# Fitting a helical minibinder to SUS1

The surface this binder covers is a stretch of helices on SUS1, a transcription and mRNA export factor from Diversisporales. Leucines and isoleucines make much of it greasy, with charged side chains scattered around them. The binder, 83 residues long, lies against it mainly through its first and fourth helices, helped by the third helix and connecting loops.

The target sequence, possibly a single domain: MSETTENEPKYKLYETSTKHHLKSLLVKKLRDSGWTNNVKKRCGEIIKAEGADKIKISQLEDAVLSYGREMLPEEVKIELLQQISDSLDSIISSKEKT

The starting binder: NELKELLDLMIDILAEEAGISDKRKKKIKRKIDKIFPGEDGSLSKEQVEEFMEILQEYFGGLPKDAKILKKIKKKLMKLAKLN

Co-folded model of the target and the binder:
């Protein structure tokens, strides 16, 4: 005998549990693809090249953010865009029914 | 709204995994807030184009992404007509 709690109402899908589940999935995919490690390596390379006493945190953040966006795995990009598309379908359907 | 919340989620993930400061994160979120000024704001065609520019900046760069982005743009334009 087993129980599940997977039957959540639609409005709960837009709340914390849905948001948390999506975030966890995306973080897992990023870590599994090596993205997190690559970003950390790039951060270390920039610090080594510029010198830890010379580099500013804002400069490091700009470089890391740009690198991270560029290196996003296609799988992660597609998943996020699909979620946006699905959210749009739900919003459009809601407005058409009212 | 839900679109803003999805973009906020993406920024949160990038900041947390890359170690970006809360100050930098807030600056990016303020840019997004300017496109979506409120809950009762309707979407205009200009706002749809600005949203697509943000998506292209964060998700673009590959031809496969362009097909999905066009699908999202069509749905946003449909939503703007329903306002």
């Amino acid at each position: 005998m087993s129980e599940t709690t997977e039957n959540e109402p639609k409005y709960k899908l837009y709340e914390t549990s849905t948001k948390h589940h999506l975030k966890s999935l995306l973080v897992k995919k990023l870590r599994d693809s090596g993205w997190t490690n690559n970003v950390k390596k790039r951060c270390g390379e920039i610090i080594k090249a510029e010198g830890a006493d010379k580099i500013k945190i804002s400069q490091l953040e700009d470089a890391v953010l740009s690198y991270g966006r560029e290196m996003l795995p296609e799988e992660v990009k597609i998943e996020l865009l699909q979620q946006i598309s699905d959210s749009l379908d739900s919003i459009i359907s809601s407005k058409e029914k009212t | 709204n839900e679109l803003k919340e999805l973009l906020d989620l993406m920024i949160d993930i990038l900041a947390e995994e890359a170690g970006i400061s809360d100050k930098r994160k807030k600056k990016i979120k303020r840019k997004i807030d300017k496109i979506f000024p409120g809950e009762d704001g309707s979407l205009s065609k200009e706002q749809v184009e600005e949203f697509m520019e943000i998506l292209q900046e964060y998700f673009g760069g590959l031809p496969k992404d362009a097909k999905i982005l066009k699908k999202i743009k069509k749905k946003l334009m449909k939503l703007a007509k329903l306002n």

Nothing here is measured in a lab; every structure and outcome is computed. Each step makes one or two replacements in the parent, the best binder so far, and is judged against it.

## The first and fourth helices

The first step changes leucine 3 to isoleucine and glutamate 5 to alanine. The result is predicted to be an equivalent binder, and the parent stays. Binder Leu3 rests on the target's Leu88, while binder Glu5 only grazes the target's Lys19. The variant's placement is too uncertain to say what the new residues touch.

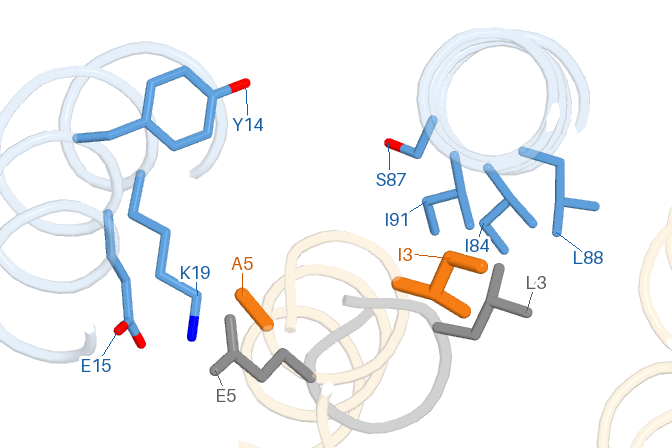
Leucine 3 to isoleucine and glutamate 5 to alanine near the target's Lys19 and Leu88, with old side chains gray, new ones orange and target residues blue. Throughout, dashed lines are the polar contacts of just the one model drawn; some don't hold up in repeat predictions, and the text doesn't count them.

Next come alanine 15 to leucine and aspartate 65 to threonine. The modelled interface strengthens greatly, and this becomes the parent. Binder Ala15 has no steady partner, but leucine reaches the target's Leu65. Binder Thr65 gives up a salt bridge to the target's Lys77, yet still leans on it and adds Leu81. Extra nonpolar contact plausibly explains the gain, though neither replacement can be credited alone.

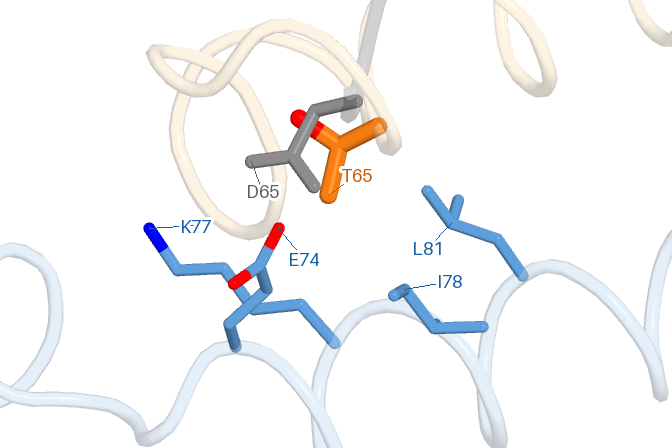
Aspartate 65 to threonine, with the target's Lys77 and Leu81.

Introducing methionine 10 to valine and leucine 79 to phenylalanine lowers the predicted affinity. Methionine spans the target's Leu22, Leu80, Gln83 and Ile84; the shorter valine reaches only Leu80. Phenylalanine keeps leucine's partners, the target's Ile91, Ile92 and Lys95, so the lost reach at position 10 is the likelier cause.

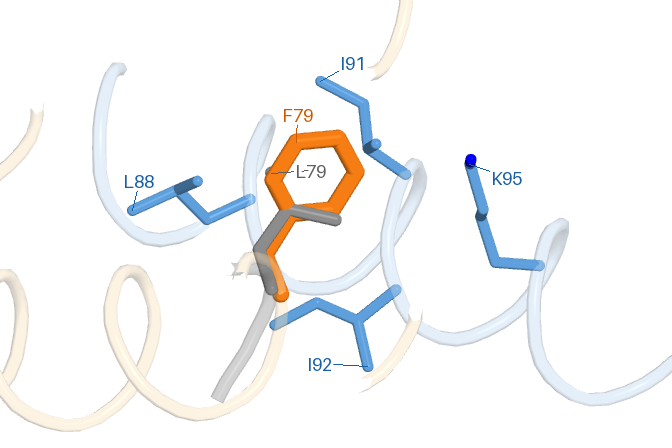
Leucine 79 to phenylalanine, with the target's Ile91, Ile92 and Lys95.

With glutamate 17 to phenylalanine, the binder loses affinity in the model. Glutamate lies against the target's Val27 and Leu30 and hydrogen-bonds to Thr36. The ring meets the target's Leu26 and Leu30 but cannot make that bond, and the binder shifts position. This spot seems to need a polar tip.

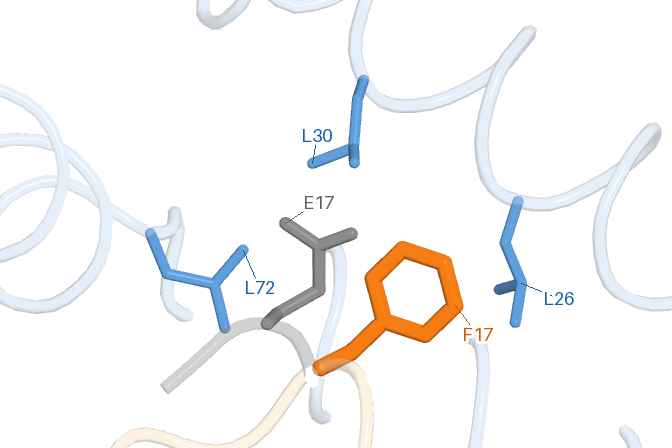
Glutamate 17 to phenylalanine, with the old binder overlaid on the new pose by the target's Leu26 and Leu30.

## Around the target's Arg69 and Leu81

Grafting glutamate 57 to arginine and tyrosine 58 to aspartate onto the parent loosens its predicted grip. Both original residues lie against the target's Arg69, the glutamate forming a salt bridge. Aspartate takes over the bridge, but the new arginine finds no steady partner. Moving the charge pair apparently does not repay the lost packing.

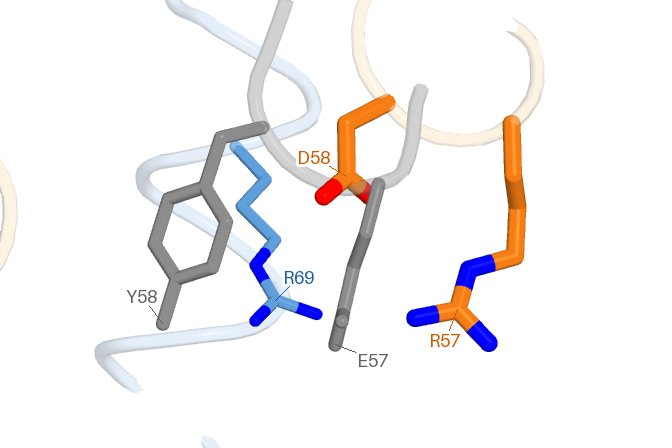
Glutamate 57 to arginine and tyrosine 58 to aspartate, with the target's Arg69.

For predicted binding, leucine 69 to alanine is severely detrimental. Binder Leu69 sits on the target's Leu81, and with only a methyl group there, the model cannot place the binder reliably. This leucine probably holds a key part of the nonpolar core together.

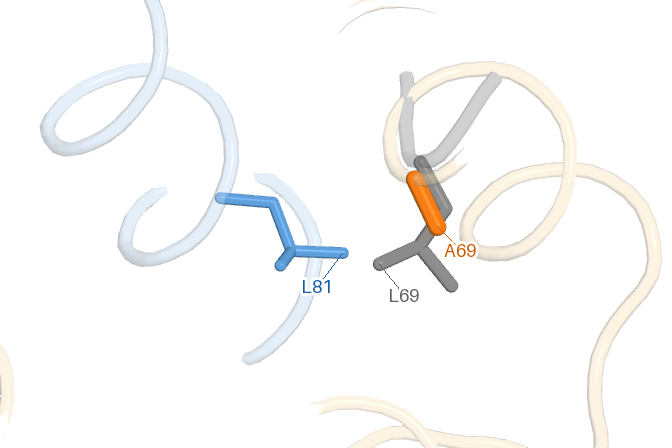
Leucine 69 to alanine, with the target's Leu81.

## The first helix and the edges of the site

Changing isoleucine 13 to valine makes a far better binder in the prediction, and it becomes the parent. Both side chains touch the target's Lys23 and Leu26, and binder Leu9 now reaches Lys23 too. Shedding a methyl group may let the helix settle more snugly, but the contacts hardly explain so large a gain.

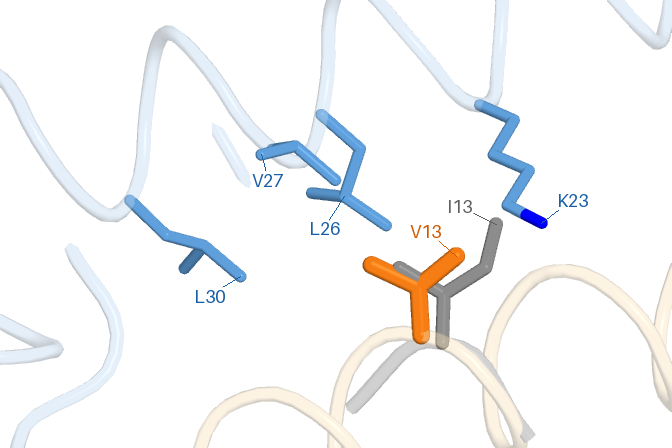
Isoleucine 13 to valine, with the target's Lys23, Leu26 and Val27.

Serine 21 to isoleucine, together with leucine 82 to arginine, sharply weakens the modelled interface, leaving no dependable pose. Serine hydrogen-bonds to the target's Glu61, which isoleucine's side chain cannot do. Binder Leu82 only brushes the target's Ile92, Lys95 and Glu96. Either replacement could be responsible.

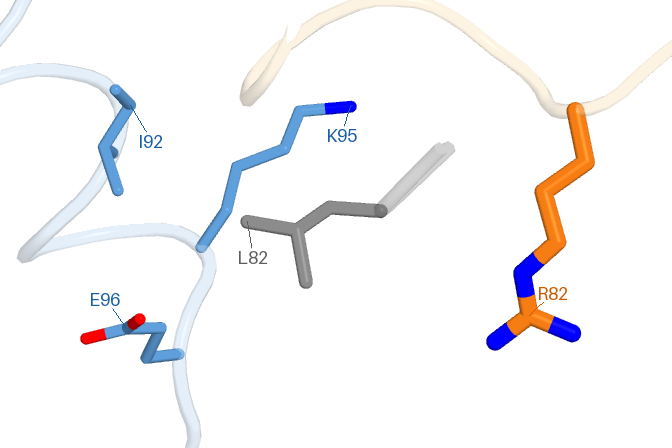
Leucine 82 to arginine, overlaid on the parent's pose by the target's Ile92, Lys95 and Glu96.

Introducing glutamate 5 to aspartate and leucine 76 to alanine raises the predicted affinity, and both are carried forward. Curiously, each reduces direct contact: the salt bridge to the target's Lys19 and the packing on its Leu88 fade to light touches. Meanwhile binder Val13, Leu14 and Leu55 gain the target's Val27, Trp35 and Ile84, respectively. The trimmed binder may simply sit better.

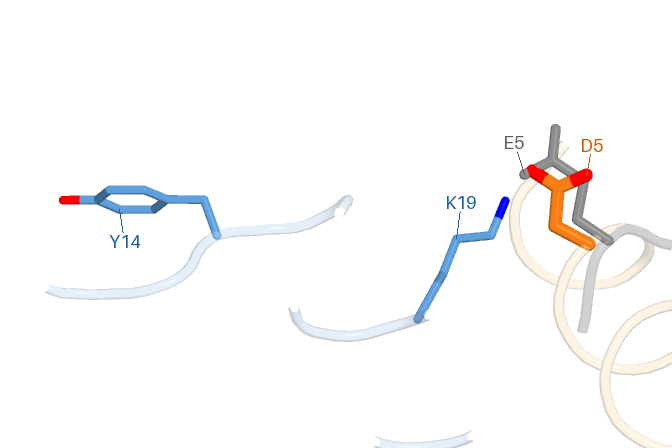
Glutamate 5 to aspartate, with the target's Tyr14 and Lys19.

Upon changing serine 21 to proline, the binder is predicted to lose affinity. Serine bonds to the target's Glu61 through both backbone and side chain. Proline has neither an amide hydrogen nor a hydroxyl, and merely rests against it. Those hydrogen bonds likely steady the loop.

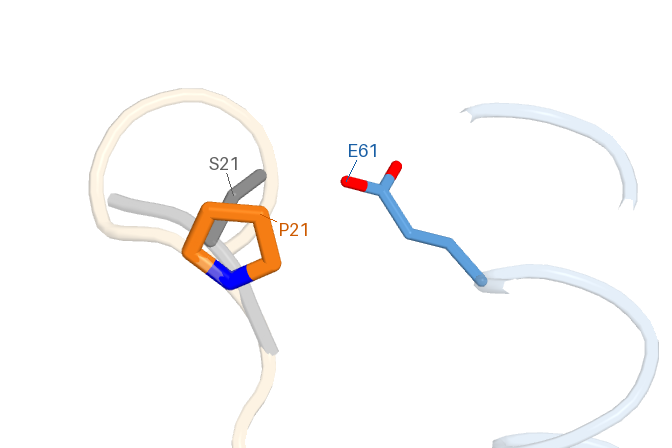
Serine 21 to proline, with the target's Glu61.

Leucine 3 to arginine plus lysine 64 to arginine greatly loosens the modelled grip. Binder Arg64 keeps the target's Ile78 and adds a salt bridge to its Glu74, but binder Arg3 loses the target's Leu88 and the pose shifts. The new charge pair seems a poor trade for nonpolar contact.

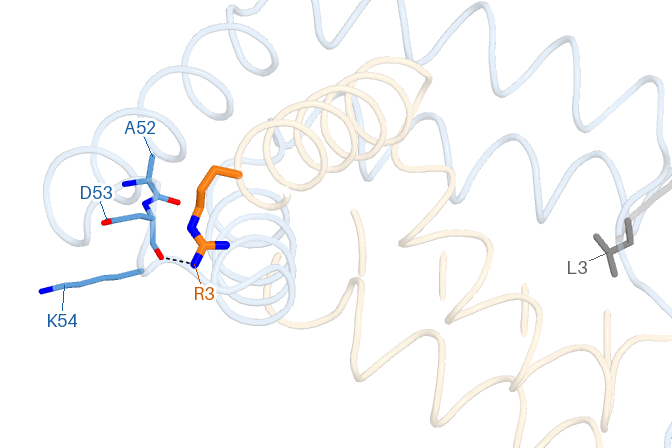
Leucine 3 to arginine, with the old binder overlaid on the new pose by the target's Ala52, Asp53 and Lys54.

## The central patch and its charged rim

Phenylalanine 59 to tyrosine with isoleucine 72 to glutamine is predicted to be highly detrimental, and no reliable pose emerges. Phenylalanine nestles among the target's Leu72, Lys77, Leu80 and Leu81, while isoleucine covers its Leu81, Ile84 and Ser85. Both replacements bring polar groups to mostly greasy surface, where burying them is probably costly.

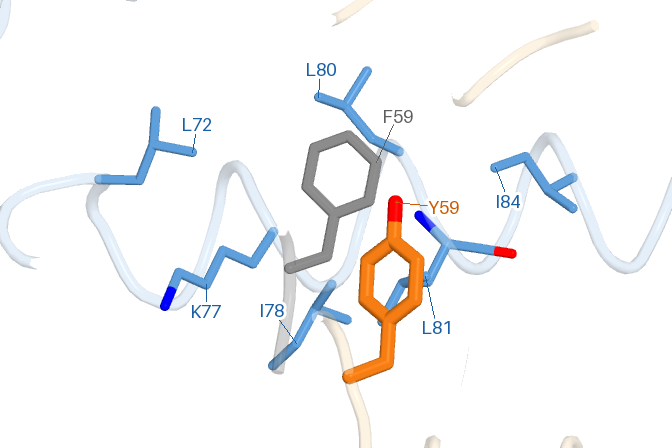
Phenylalanine 59 to tyrosine, overlaid on the parent's pose among the target's Leu72, Lys77, Leu80 and Leu81.

Leucine 6 to phenylalanine and glutamate 17 to arginine make a much poorer binder in the model. The ring keeps the target's Gln83 and Ile84 and adds Thr18, Leu22 and Ser87. Arginine, however, drops the hydrogen bond to the target's Thr36 and puts a positive charge beside its Arg31, glutamate's salt-bridge partner in this parent. Repulsion is a plausible cause, though the bulkier ring may contribute.

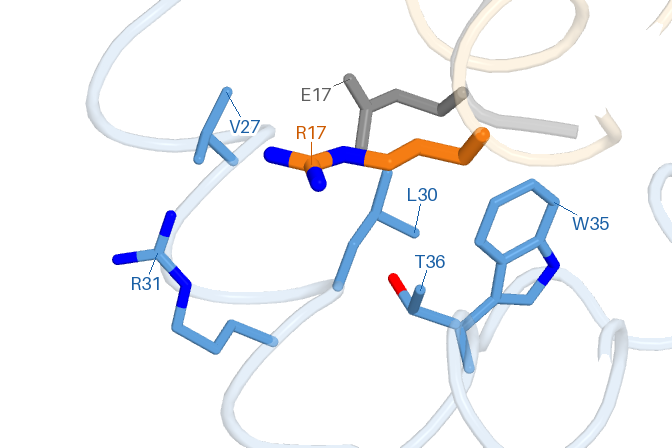
Glutamate 17 to arginine, with the target's Arg31, Trp35 and Thr36.

The model says phenylalanine 51 to tyrosine with lysine 75 to proline badly weakens the interface, and it cannot settle on a pose. Phenylalanine only skims the target's Ile84. Lysine hydrogen-bonds to the target's Ser85, lies over Leu88 and pairs with Asp89. Proline cannot make those polar bonds and tends to break helices, making it the stronger suspect.

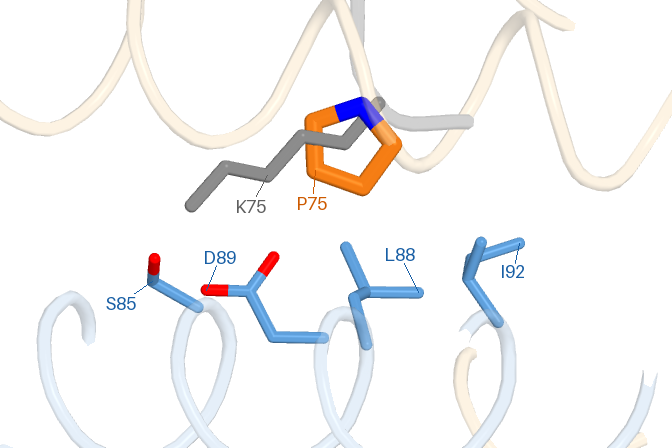
Lysine 75 to proline, with the target's Ser85, Leu88 and Asp89.

Introducing lysine 75 to aspartate alone lowers the predicted affinity steeply. Aspartate still touches the target's Leu88, but loses the bond to Ser85 and faces Asp89 with a like charge. Binder Lys71 picks up the salt bridge without rescuing the design, suggesting that lysine is wanted at position 75 itself.

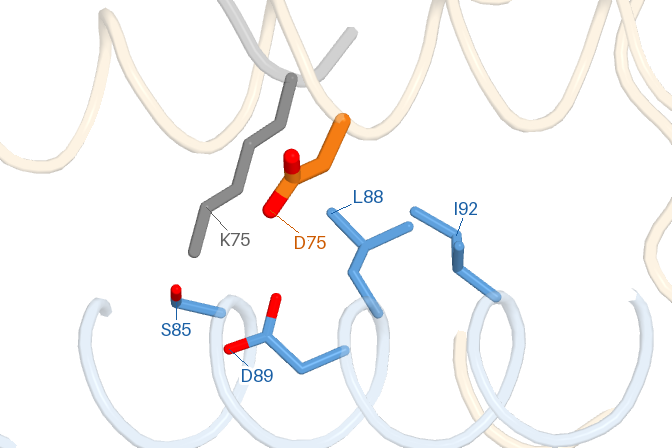
Lysine 75 to aspartate, with the target's Ser85, Leu88 and Asp89.

With isoleucine 68 to methionine, the binder retains about the same computed affinity, and the parent stays. Methionine keeps the target's Ile78 and Leu81 and also reaches Gln82. The site seems to accept either nonpolar shape.

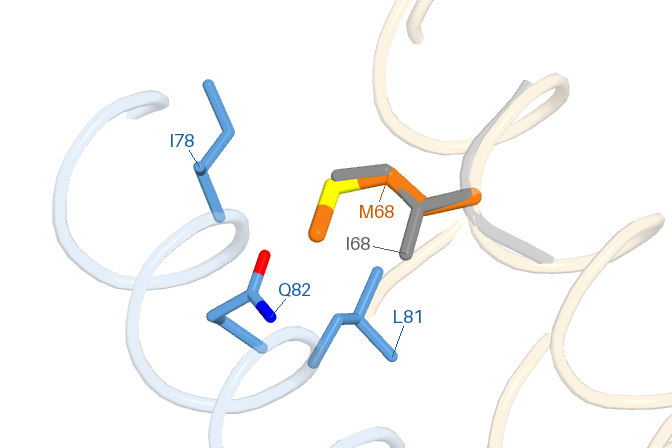
Isoleucine 68 to methionine, with the target's Ile78, Leu81 and Gln82.

Grafting on leucine 6 to valine and phenylalanine 59 to tryptophan drastically loosens the predicted grip, and the binder's position becomes uncertain. Valine may fall short of leucine's partners, the target's Gln83 and Ile84, while tryptophan may overfill the space by its Leu80 and Leu81. The two effects cannot be separated.

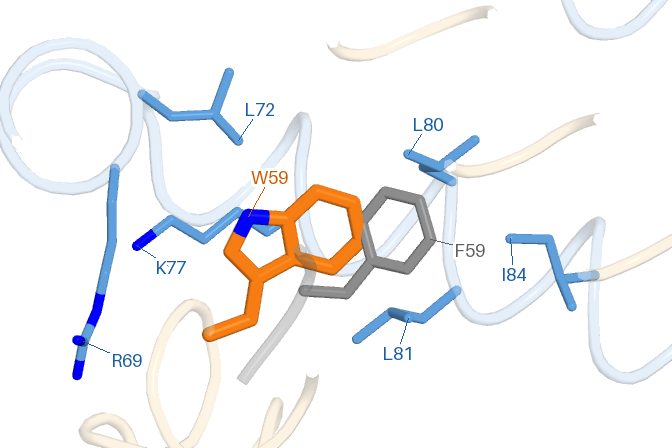
Phenylalanine 59 to tryptophan, with the target's Leu72, Lys77, Leu80 and Leu81.

Tyrosine 58 to glutamine with isoleucine 68 to glutamate is strongly detrimental to modelled binding. Glutamine stays against the target's Arg69 and adds a hydrogen bond. Glutamate loses the target's Ile78 and brings a charge against its Leu81. Since methionine is tolerated there, that charge is a reasonable suspect, though losing tyrosine's ring may also matter.

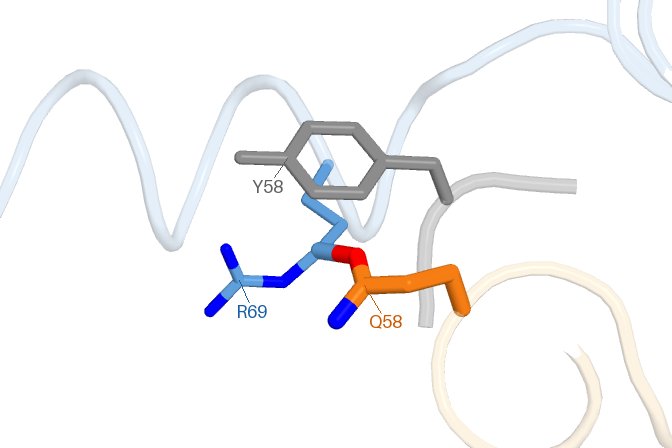
Tyrosine 58 to glutamine, with the old binder overlaid on the new pose by the target's Arg69.

Changing valine 13 to aspartate gives a far poorer predicted binder. Valine fits against the target's Lys23, Leu26 and Val27; aspartate scarcely touches Lys23 and Val27, and binder Leu14 loses the target's Leu30 and Leu72. Despite the nearby lysine, this niche appears to want a compact hydrocarbon.

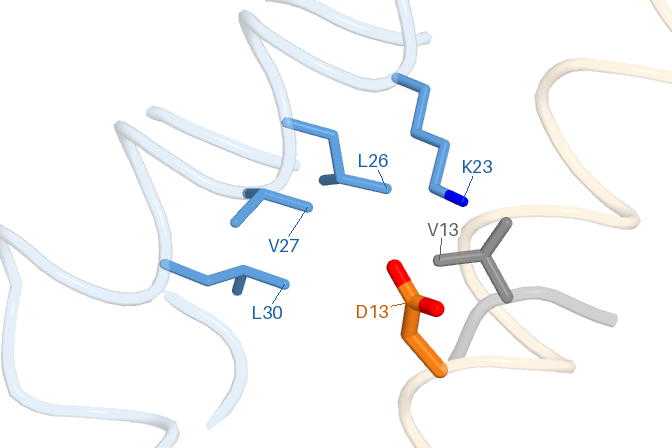
Valine 13 to aspartate, with the target's Lys23, Leu26 and Val27.

## What this surface asks of a binder

The best design carries five replacements: glutamate 5 to aspartate, isoleucine 13 to valine, alanine 15 to leucine, aspartate 65 to threonine and leucine 76 to alanine. It is predicted to bind far better than the start, with a confidently modelled interface.

Its sequence: NELKDLLDLMIDVLLEEAGISDKRKKKIKRKIDKIFPGEDGSLSKEQVEEFMEILQEYFGGLPKTAKILKKIKKKAMKLAKLN

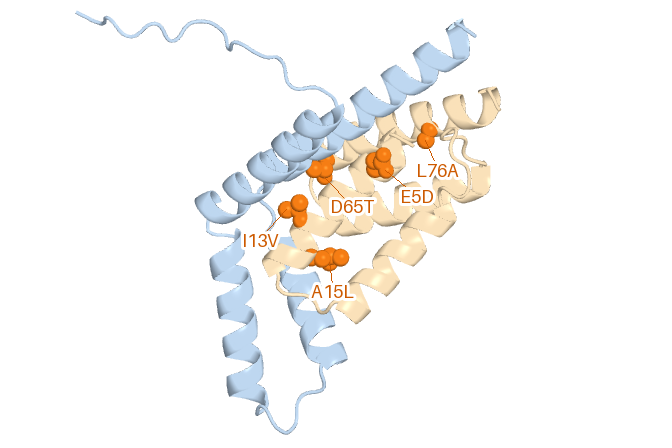
The final complex, with the target pale blue, the binder pale orange and side chains that differ from the start as orange spheres.

The predictions favor a closely fitted nonpolar core. Binder Leu69 on the target's Leu81 and binder Val13 by its Leu26 and Val27 have the clearest support, and position 68 takes isoleucine or methionine. Paired replacements suggest, less firmly, keeping binder Met10, Phe59 and Ile72 over the target's Leu80, Leu81 and Ile84, and binder Leu15 against its Leu65.

Around that core, they favor matched polar partners: binder Glu17 for the target's Arg31 and Thr36, binder Ser21 for its Glu61, and binder Lys75 for its Ser85 and Asp89.

They disfavor charges on the greasy patches, like charges facing the target's Arg31 or Asp89, and proline in place of a hydrogen-bond donor. Extra bulk or a new salt bridge is no guarantee of a predicted gain, and a slightly smaller side chain sometimes suits this surface better.